The target is a bacterial gamma-glutamylcyclotransferase.

Target sequence: MTRLATYGSLGPGRPNHHHLAMLNGQWSKGWVRGRLRNEGWGAGQGFPGLVLDPAGEVITVDLLTSQDLPDHWARLDAFEGSEYRRVLTEVTTPEGDFEAHIYVLASAWIDTLAKTASP

Starting binder: MKKVEYKVNMHLDFEGYAYLMIEDIKTENAVQRSFKVKDEKKFEEEAIEKMIEIIKEINKDELYIANVTFYEVDENGEETKIKEKVLEIN

Here is the predicted structure of the unmutated complex.
């Protein structure tokens, strides 16, 4: 039910996955549309930040489904820090579309609000 | 009878928790579990038992044979080593 999509260092086999390894759940592949920017603390480690954009490129994400996530949001938010913001988005998978949390660049949240206010 | 293939990693942390990742090679869907082991000296036996339970539950509605290949993850997060140990489950 609760889901986290990750395009960065938290994914399986990646340097910061240990922050999610204790969660019981399932991983699957999915996609969002957006643009990767060389911004955020992860960019210096090879993990650019995301700006969601329906007209953007297809960005592959790893999708974690886990009932444990609500107990860990505060810890994960603290790890990601103020350069990122956790938002809800629709993630496309072979089994359909699912709502998931995703960490985007904090400036991207402001940009997303401007786009939805400007039909 | 379907044949399914899994890639599996298991490891033990300093606090006595086992971490298990069971990935379907074809779909790349995976099940992730952590649990406190009863006896750290028998960590692998406990993890394999849990793995078998999970694979049986995934496939409970069909006749199947599951082949499991174990892999290791280095400190850089790379899956550059695969332990060639194949286990059949049915």
């Amino acid at each position: 039910m609760t889901r986290l999509a990750t395009y960065g260092s938290l994914g399986p086999g990646r340097p910061n996955h240990h922050h999610l390894a204790m969660l019981n759940g399932q991983w699957s592949k999915g996609w969002v549309r957006g643009r990767l920017r060389n911004e955020g603390w992860g960019a210096g480690q090879g993990f650019p930040g995301l700006v969601l954009d329906p007209a953007g490129e297809v960005i592959t994400v790893d999708l974690l489904t886990s009932q444990d996530l609500p107990d860990h949001w505060a810890r994960l938010d603290a790890f990601e820090g103020s350069e990122y913001r956790r938002v809800l988005t629709e993630v496309t998978t072979p089994e359909g579309d699912f709502e998931a949390h995703i960490y985007v660049l904090a400036s991207a949240w402001i940009d997303t609000l401007a786009k939805t206010a400007s039909p | 009878m379907k044949k399914v293939e899994y890639k599996v990693n298991m490891h033990l942390d300093f606090e006595g928790y086992a971490y298990l990742m069971i990935e379907d090679i074809k779909t790349e869907n995976a099940v992730q579990r952590s649990f406190k082991v009863k006896d750290e000296k028998k960590f692998e036996e406990e993890a394999i038992e849990k793995m078998i339970e999970i694979i049986k539950e995934i496939n409970k509605d069909e006749l199947y044979i599951a082949n499991v290949t174990f892999y290791e993850v280095d400190e850089n997060g790379e899956e550059t080593k695969i332990k060639e140990k194949v286990l059949e489950i049915n």

All structures and binding effects described here are predicted in silico, not measured.

The first trial, Y17R, is predicted to be tolerated, with no real gain or loss. Neither tyrosine nor arginine at this site on the binder's second strand keeps a steady contact with the target, so the starting design remains the incumbent.

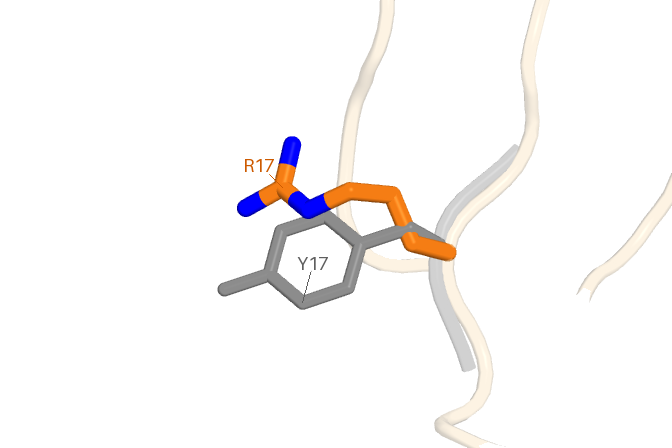
Y17R, with the old side chain in gray and the new one in orange; target residues, blue in these close-ups, are too distant to be drawn here. Dashes in these pictures mark polar contacts in a single prediction; only those that persist from model to model count as bonds in the text.

R33N outperforms the starting design in silico. On the binder's third strand, Arg33 lies against target Asn24 and hydrogen-bonds to the backbone of Gly25. The shorter Asn33 trades those contacts for a hydrogen bond to Asn24. A compact amide may suit this polar loop residue better than a long, flexible cation does. This variant becomes the incumbent.

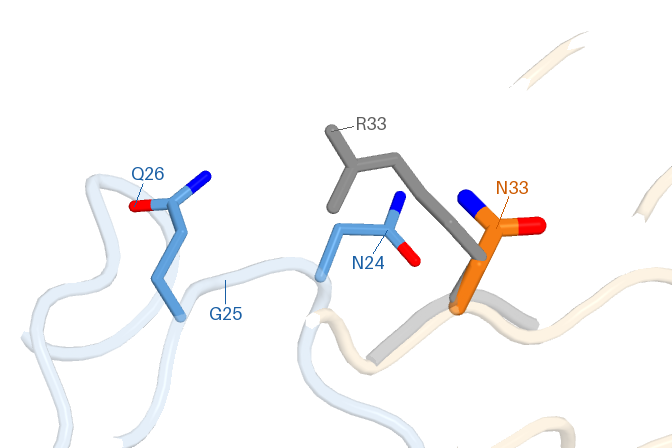
R33N, with target Asn24, Gly25 and Gln26.

With Y17R+Y19L, the predicted effect is positive. Leu19, on the second strand, keeps the contacts Tyr19 makes with target Ala21 and Met22, and Arg17 now rests against Met22 too. Since Y17R alone made no difference earlier, the smaller leucine may fit this nonpolar patch better or make room for the arginine, although Y19L is not tested by itself. Both mutations are carried forward.

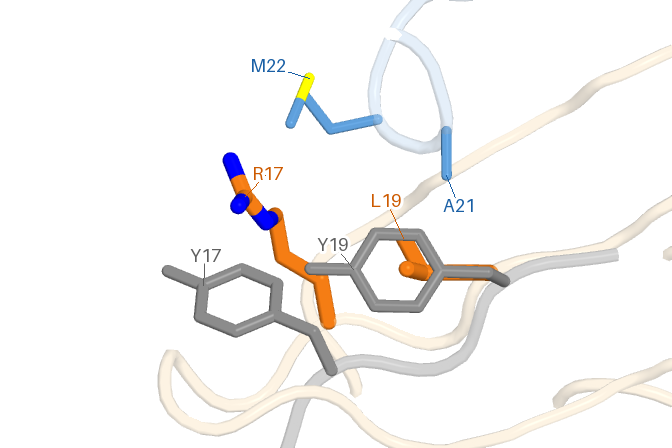
Y17R+Y19L, with target Ala21 and Met22.

L19D underperforms the incumbent in silico. Asp19 still touches target Ala21 but no longer reaches Met22. Binder Arg17 also loses Met22, and binder Ser34 loses its hydrogen bond to that residue's backbone. A short, charged side chain is probably a poor cover for this nonpolar surface, and Leu19 stays.

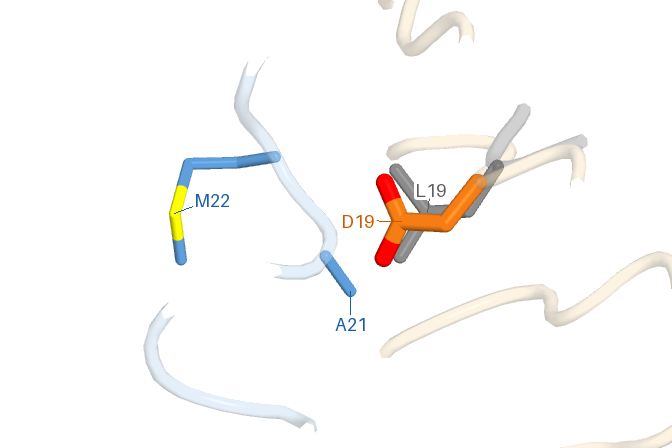
L19D, with target Ala21 and Met22.

R17G is predicted to destabilize the complex. Glycine has no side chain to replace the contact between Arg17 and target Met22, and it may also loosen the binder's strand. Arginine is kept.

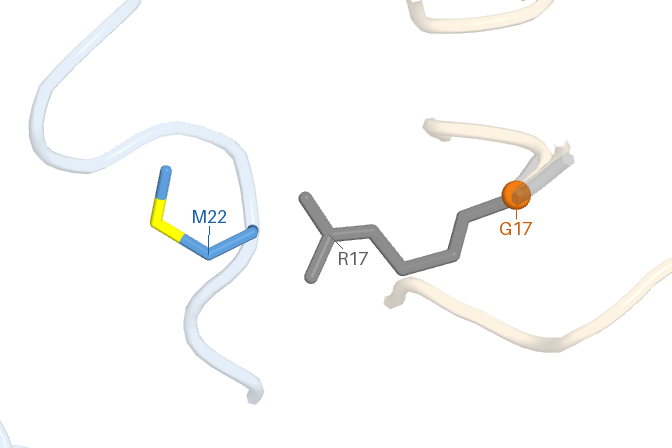
R17G, with target Met22.

Q32K is predicted to be severely damaging. Gln32, on the third strand, hydrogen-bonds to target His17 and Trp27 and to the backbone of Leu20 and Leu23. It also nestles against Ala21 and Trp27, while its own backbone pairs with Gly25. With lysine, no reliable bound arrangement emerges. The glutamine amide both donates and accepts hydrogen bonds, whereas lysine only donates and brings a charge, which probably makes it a poor match for this site.

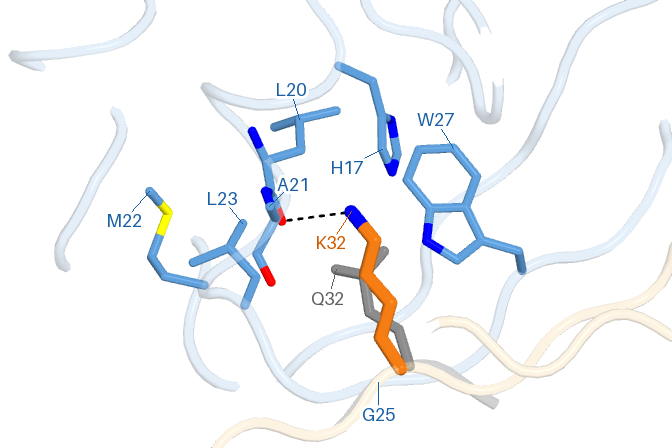
Q32K, with target His17, Leu20, Ala21, Met22, Leu23, Gly25 and Trp27.

For E28I+A30T+Q32R+N33Q, the predicted effect is strongly negative. In the incumbent, Glu28 lies against target Lys29, Ala30 pairs backbone to backbone with Trp27, and Asn33 by now only grazes Leu23 and Asn24. The variant cannot be placed on the target with confidence. Losing Gln32 is the likeliest cause, given the lysine result, but these third-strand mutations cannot be separated.

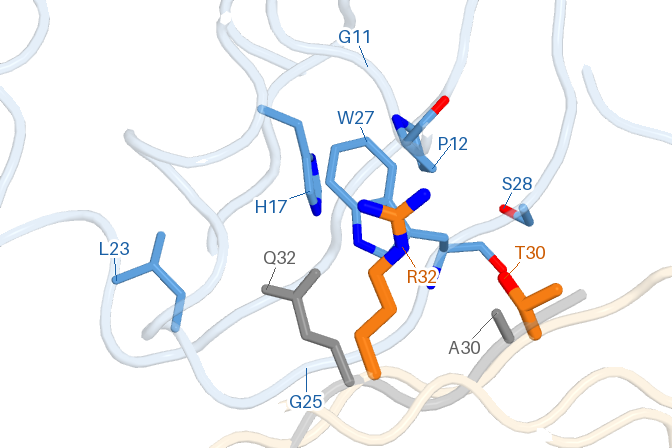
Q32R and A30T laid onto the earlier design's pose, with target residues including His17, Leu23, Gly25 and Trp27.

N29S is predicted to be neutral. Binder Asn29, on the third strand, only brushes target Trp27, Ser28 and Lys29, and serine brushes just Trp27. The neighbouring Glu28 loses its contact with Lys29 at no evident cost, suggesting that this contact contributes little. The incumbent stands.

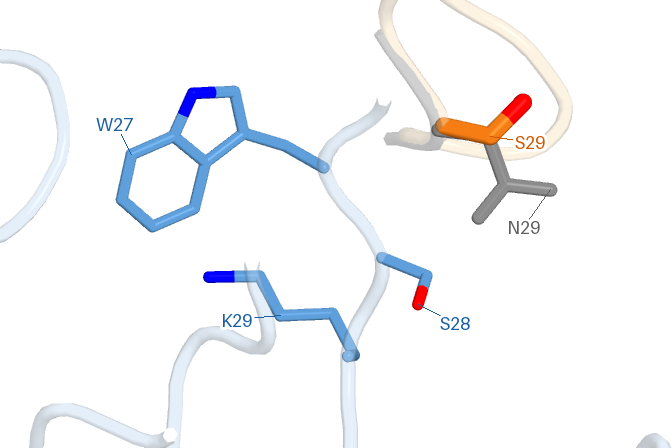
N29S, with target Trp27, Ser28 and Lys29.

Q32L underperforms by a wide margin in silico, and the model finds no convincing way to dock it. Leucine is uncharged and close to glutamine in size, but its side chain cannot hydrogen-bond to target His17, Trp27 or the nearby backbone. Nonpolar bulk alone is apparently not enough here.

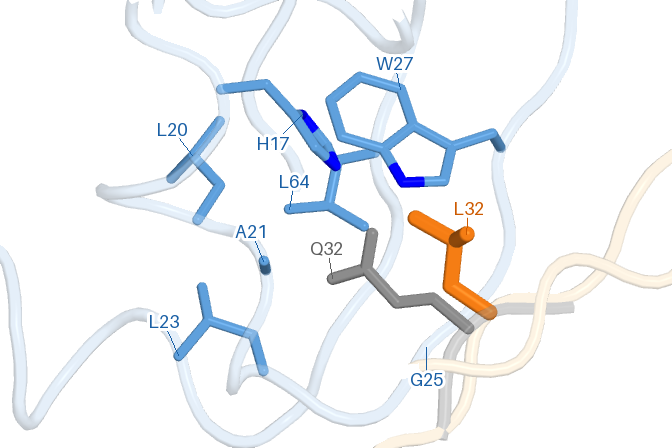
Q32L laid onto the earlier design's pose, with target residues including His17, Leu20, Leu23 and Trp27.

N29D+V31M+Q32N+G77A is predicted to destabilize the complex greatly, leaving its geometry uncertain. In the incumbent, Asn29 and Val31 only skim the target, and Gly77, on the fifth strand, has no lasting contact. Suspicion therefore falls on Q32N, which keeps the amide but is one methylene shorter and may not reach the same partners. The accompanying mutations leave that unproven.

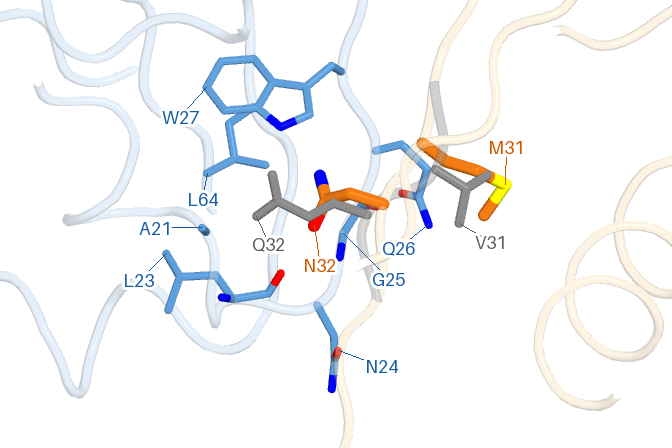
Q32N and V31M laid onto the earlier design's pose, with target residues including Leu23, Gly25, Gln26 and Trp27.

V31Q+N33K is predicted to be tolerated, performing about as well as the incumbent. Gln31, like the valine, makes only glancing contact with target Gly25 and Gln26, and Lys33 just reaches Asn24. Side chains alternate faces along a strand, so these neighbours of Gln32 probably point away from its site. Neither mutation is adopted from this trial.

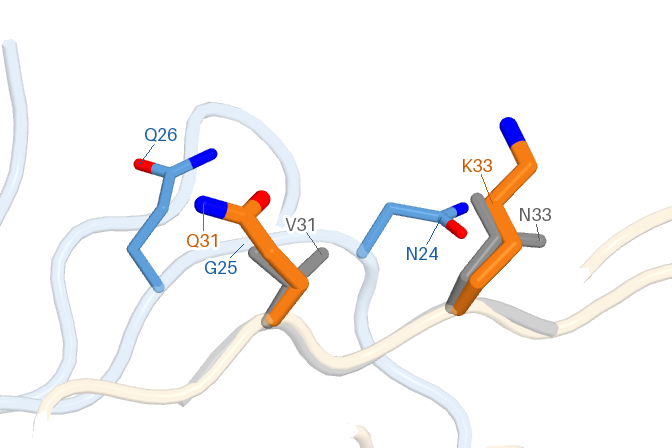
V31Q+N33K, with target Asn24, Gly25 and Gln26.

The predicted effect of Q32D is sharply negative, and no dependable complex is modelled. Aspartate is shorter than glutamine, negatively charged and unable to donate hydrogen bonds from its side chain. It would be a poor partner for the backbone carbonyls of target Leu20 and Leu23, which the glutamine presumably engages.

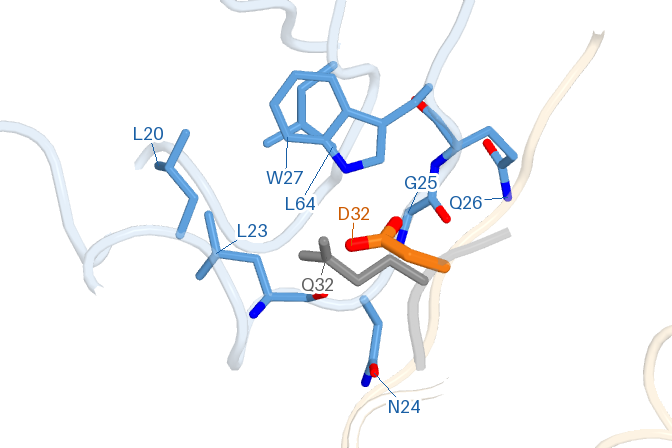
Q32D laid onto the earlier design's pose, with target residues including Leu20, Leu23, Gly25 and Trp27.

E28R+A30V+N33H+S34A is predicted to be highly damaging. The binder still docks, with Val30 keeping the backbone pairing and adding contact with target Trp27, and His33 resting on Asn24. However, Arg28 loses target Lys29, and binder Met21, on the second strand, loses Trp27. Ala34, on the third strand, still touches Met22 and bonds through its backbone to Asn24, but lacks the hydroxyl with which serine binds the Met22 backbone. Any of these losses could contribute, and the new contacts do not compensate.

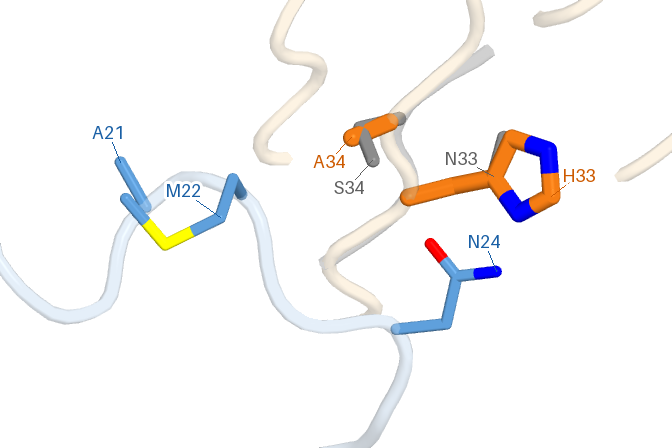
S34A and N33H, with target Ala21, Met22 and Asn24.

S34F also falls far short of the incumbent in silico. Phe34 retains contact with target Met22 and the backbone bond to Asn24, but the serine's hydrogen bond is gone. Binder Arg17 and Leu19 both lose Met22, and binder Met21 loses Pro12, although Gln32 gains a hydrogen bond to the Ala21 backbone. The ring probably crowds its neighbours off the target, adding to the cost of the missing hydroxyl.

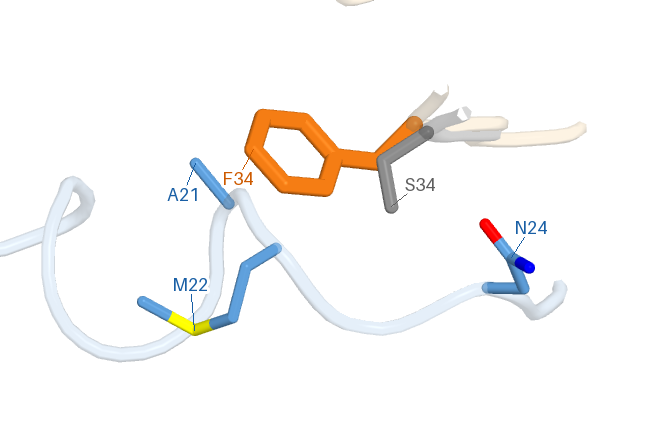
S34F, with target Ala21, Met22 and Asn24.

Q32E is predicted to be very damaging, with no trustworthy binding mode. Glutamate has almost the same shape and reach as glutamine, but replaces the amide with a charged group that only accepts hydrogen bonds. This suggests that the site needs the neutral amide's chemistry as well as its size.

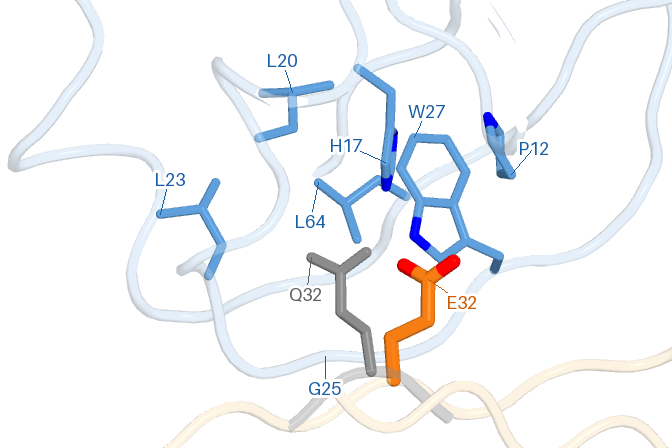
Q32E laid onto the earlier design's pose, with target residues including His17, Leu20, Leu23 and Trp27.

N29I+N33K+M51A+L63T is predicted to stabilize the complex. Ile29 settles against target Gln26, where the asparagine had only passing contacts nearby, and a branched nonpolar residue also suits a strand. Lys33 stays at the fringe of Asn24. Positions 51, in the binder's first helix, and 63, in a loop, have no steady target contact before or after. N29I is a plausible source of the gain, but it is not isolated, and effects on the binder's fold are possible. All four mutations enter the incumbent.

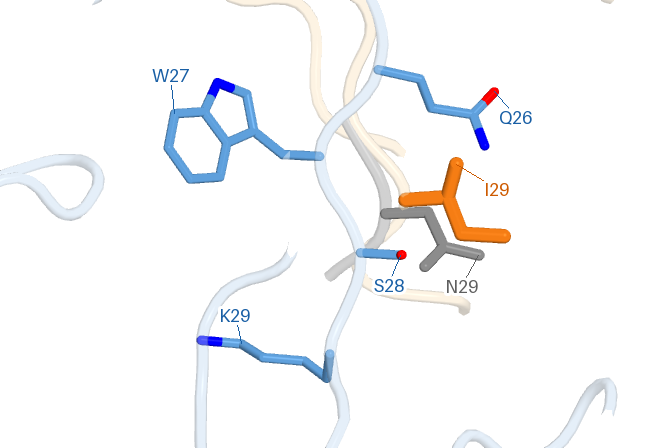
N29I, with target Gln26, Trp27, Ser28 and Lys29.

R17H+I29L+Q32Y+G77N underperforms heavily in silico, and its position on the target is unresolved. It alters the residues touching target Met22 and Gln26, along with Gly77, which here grazes target His18. Above all, it puts a bulky ring in place of Gln32. That could well explain the result, though the other mutations may contribute.

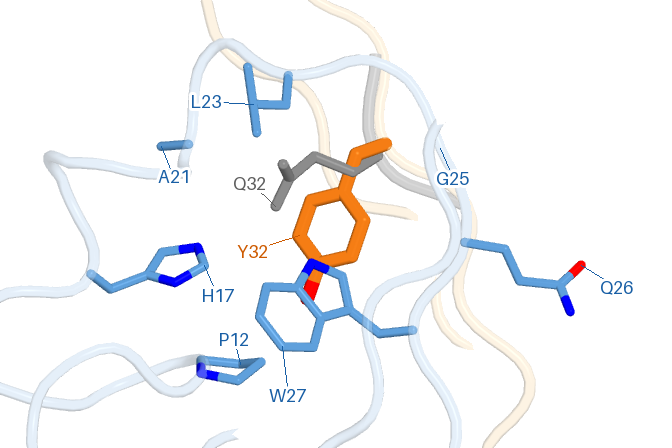
Q32Y laid onto the earlier design's pose, with target residues including Pro12, His17, Leu23 and Trp27.

E28L+S34I is predicted to destabilize the complex substantially. Leu28 preserves the contact with target Lys29, though without glutamate's complementary charge. Ile34 keeps its contact with Met22 and its backbone bond to Asn24, but cannot hydrogen-bond to the Met22 backbone, and binder Arg17 again loses Met22. The resemblance to S34F points toward position 34, without clearing E28L.

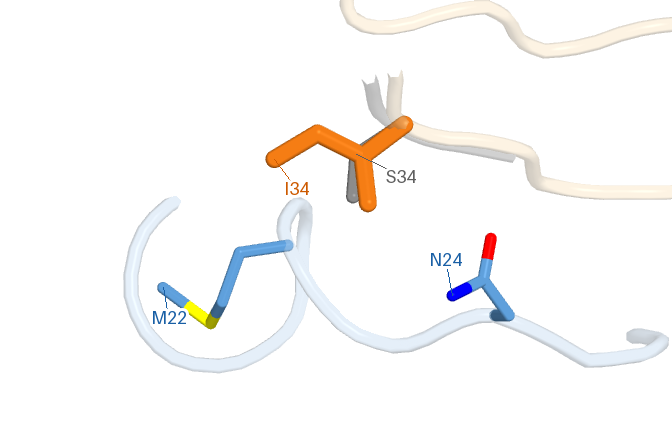
S34I, with target Met22 and Asn24.

For R17Y+Q32D, the predicted effect is severely negative, and no credible docked structure results. Q32D did the same alone in an earlier incumbent, and restoring the starting tyrosine at binder position 17 does not rescue it.

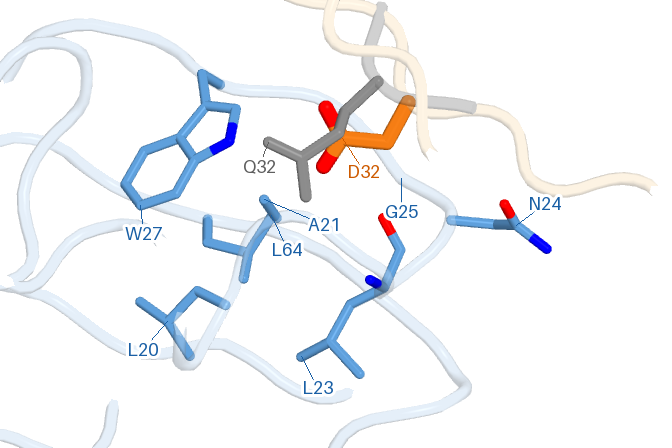
Q32D laid onto the earlier design's pose, with target residues including Leu20, Ala21, Leu23 and Trp27.

The best design is therefore the incumbent established by N29I+N33K+M51A+L63T. Relative to the start it carries Y17R+Y19L+N29I+R33K+M51A+L63T. It far outperforms the starting design in silico, and its interface is modelled with confidence.

Final binder: MKKVEYKVNMHLDFEGRALLMIEDIKTEIAVQKSFKVKDEKKFEEEAIEKAIEIIKEINKDETYIANVTFYEVDENGEETKIKEKVLEIN

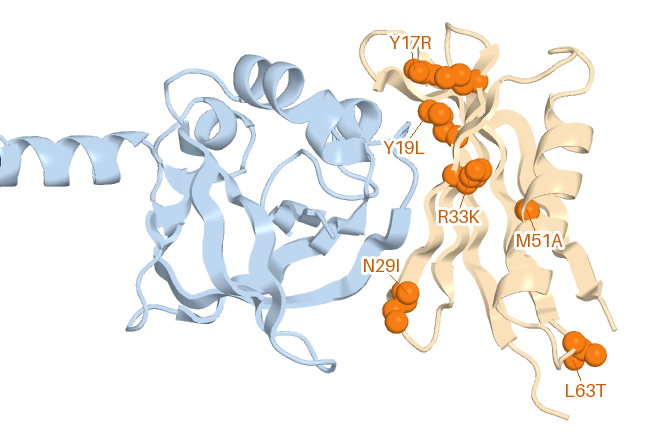
The final complex, with the target in pale blue, the binder in pale orange and the side chains that differ from the start as orange spheres.

Against this target, the predictions favor a binder strand that pairs with the backbone at Gly25 and Trp27 and continues along Asn24, using binder positions 32, 30 and 34 respectively. Position 32 calls for glutamine, whose neutral amide reaches target His17, Trp27 and the backbone of Leu20 and Leu23. Every variant replacing it loses a reliable predicted complex. Position 34 favors serine, small and able to hydrogen-bond to the Met22 backbone, and all variants lacking it fare much worse.

Around that core, the predictions favor covering the target's nonpolar surface, with binder Leu19 on Ala21 and Met22, and the long side chain of Arg17 on Met22. The best design also has binder Met21 on Pro12 and Trp27, Ile29 on Gln26 and Glu28 beside Lys29, though their individual worth is not established. Positions 31 and 33 appear more permissive of polar side chains. The changes to avoid are any substitution of Gln32, a bulky or nonpolar residue at 34, aspartate at 19 and glycine at 17.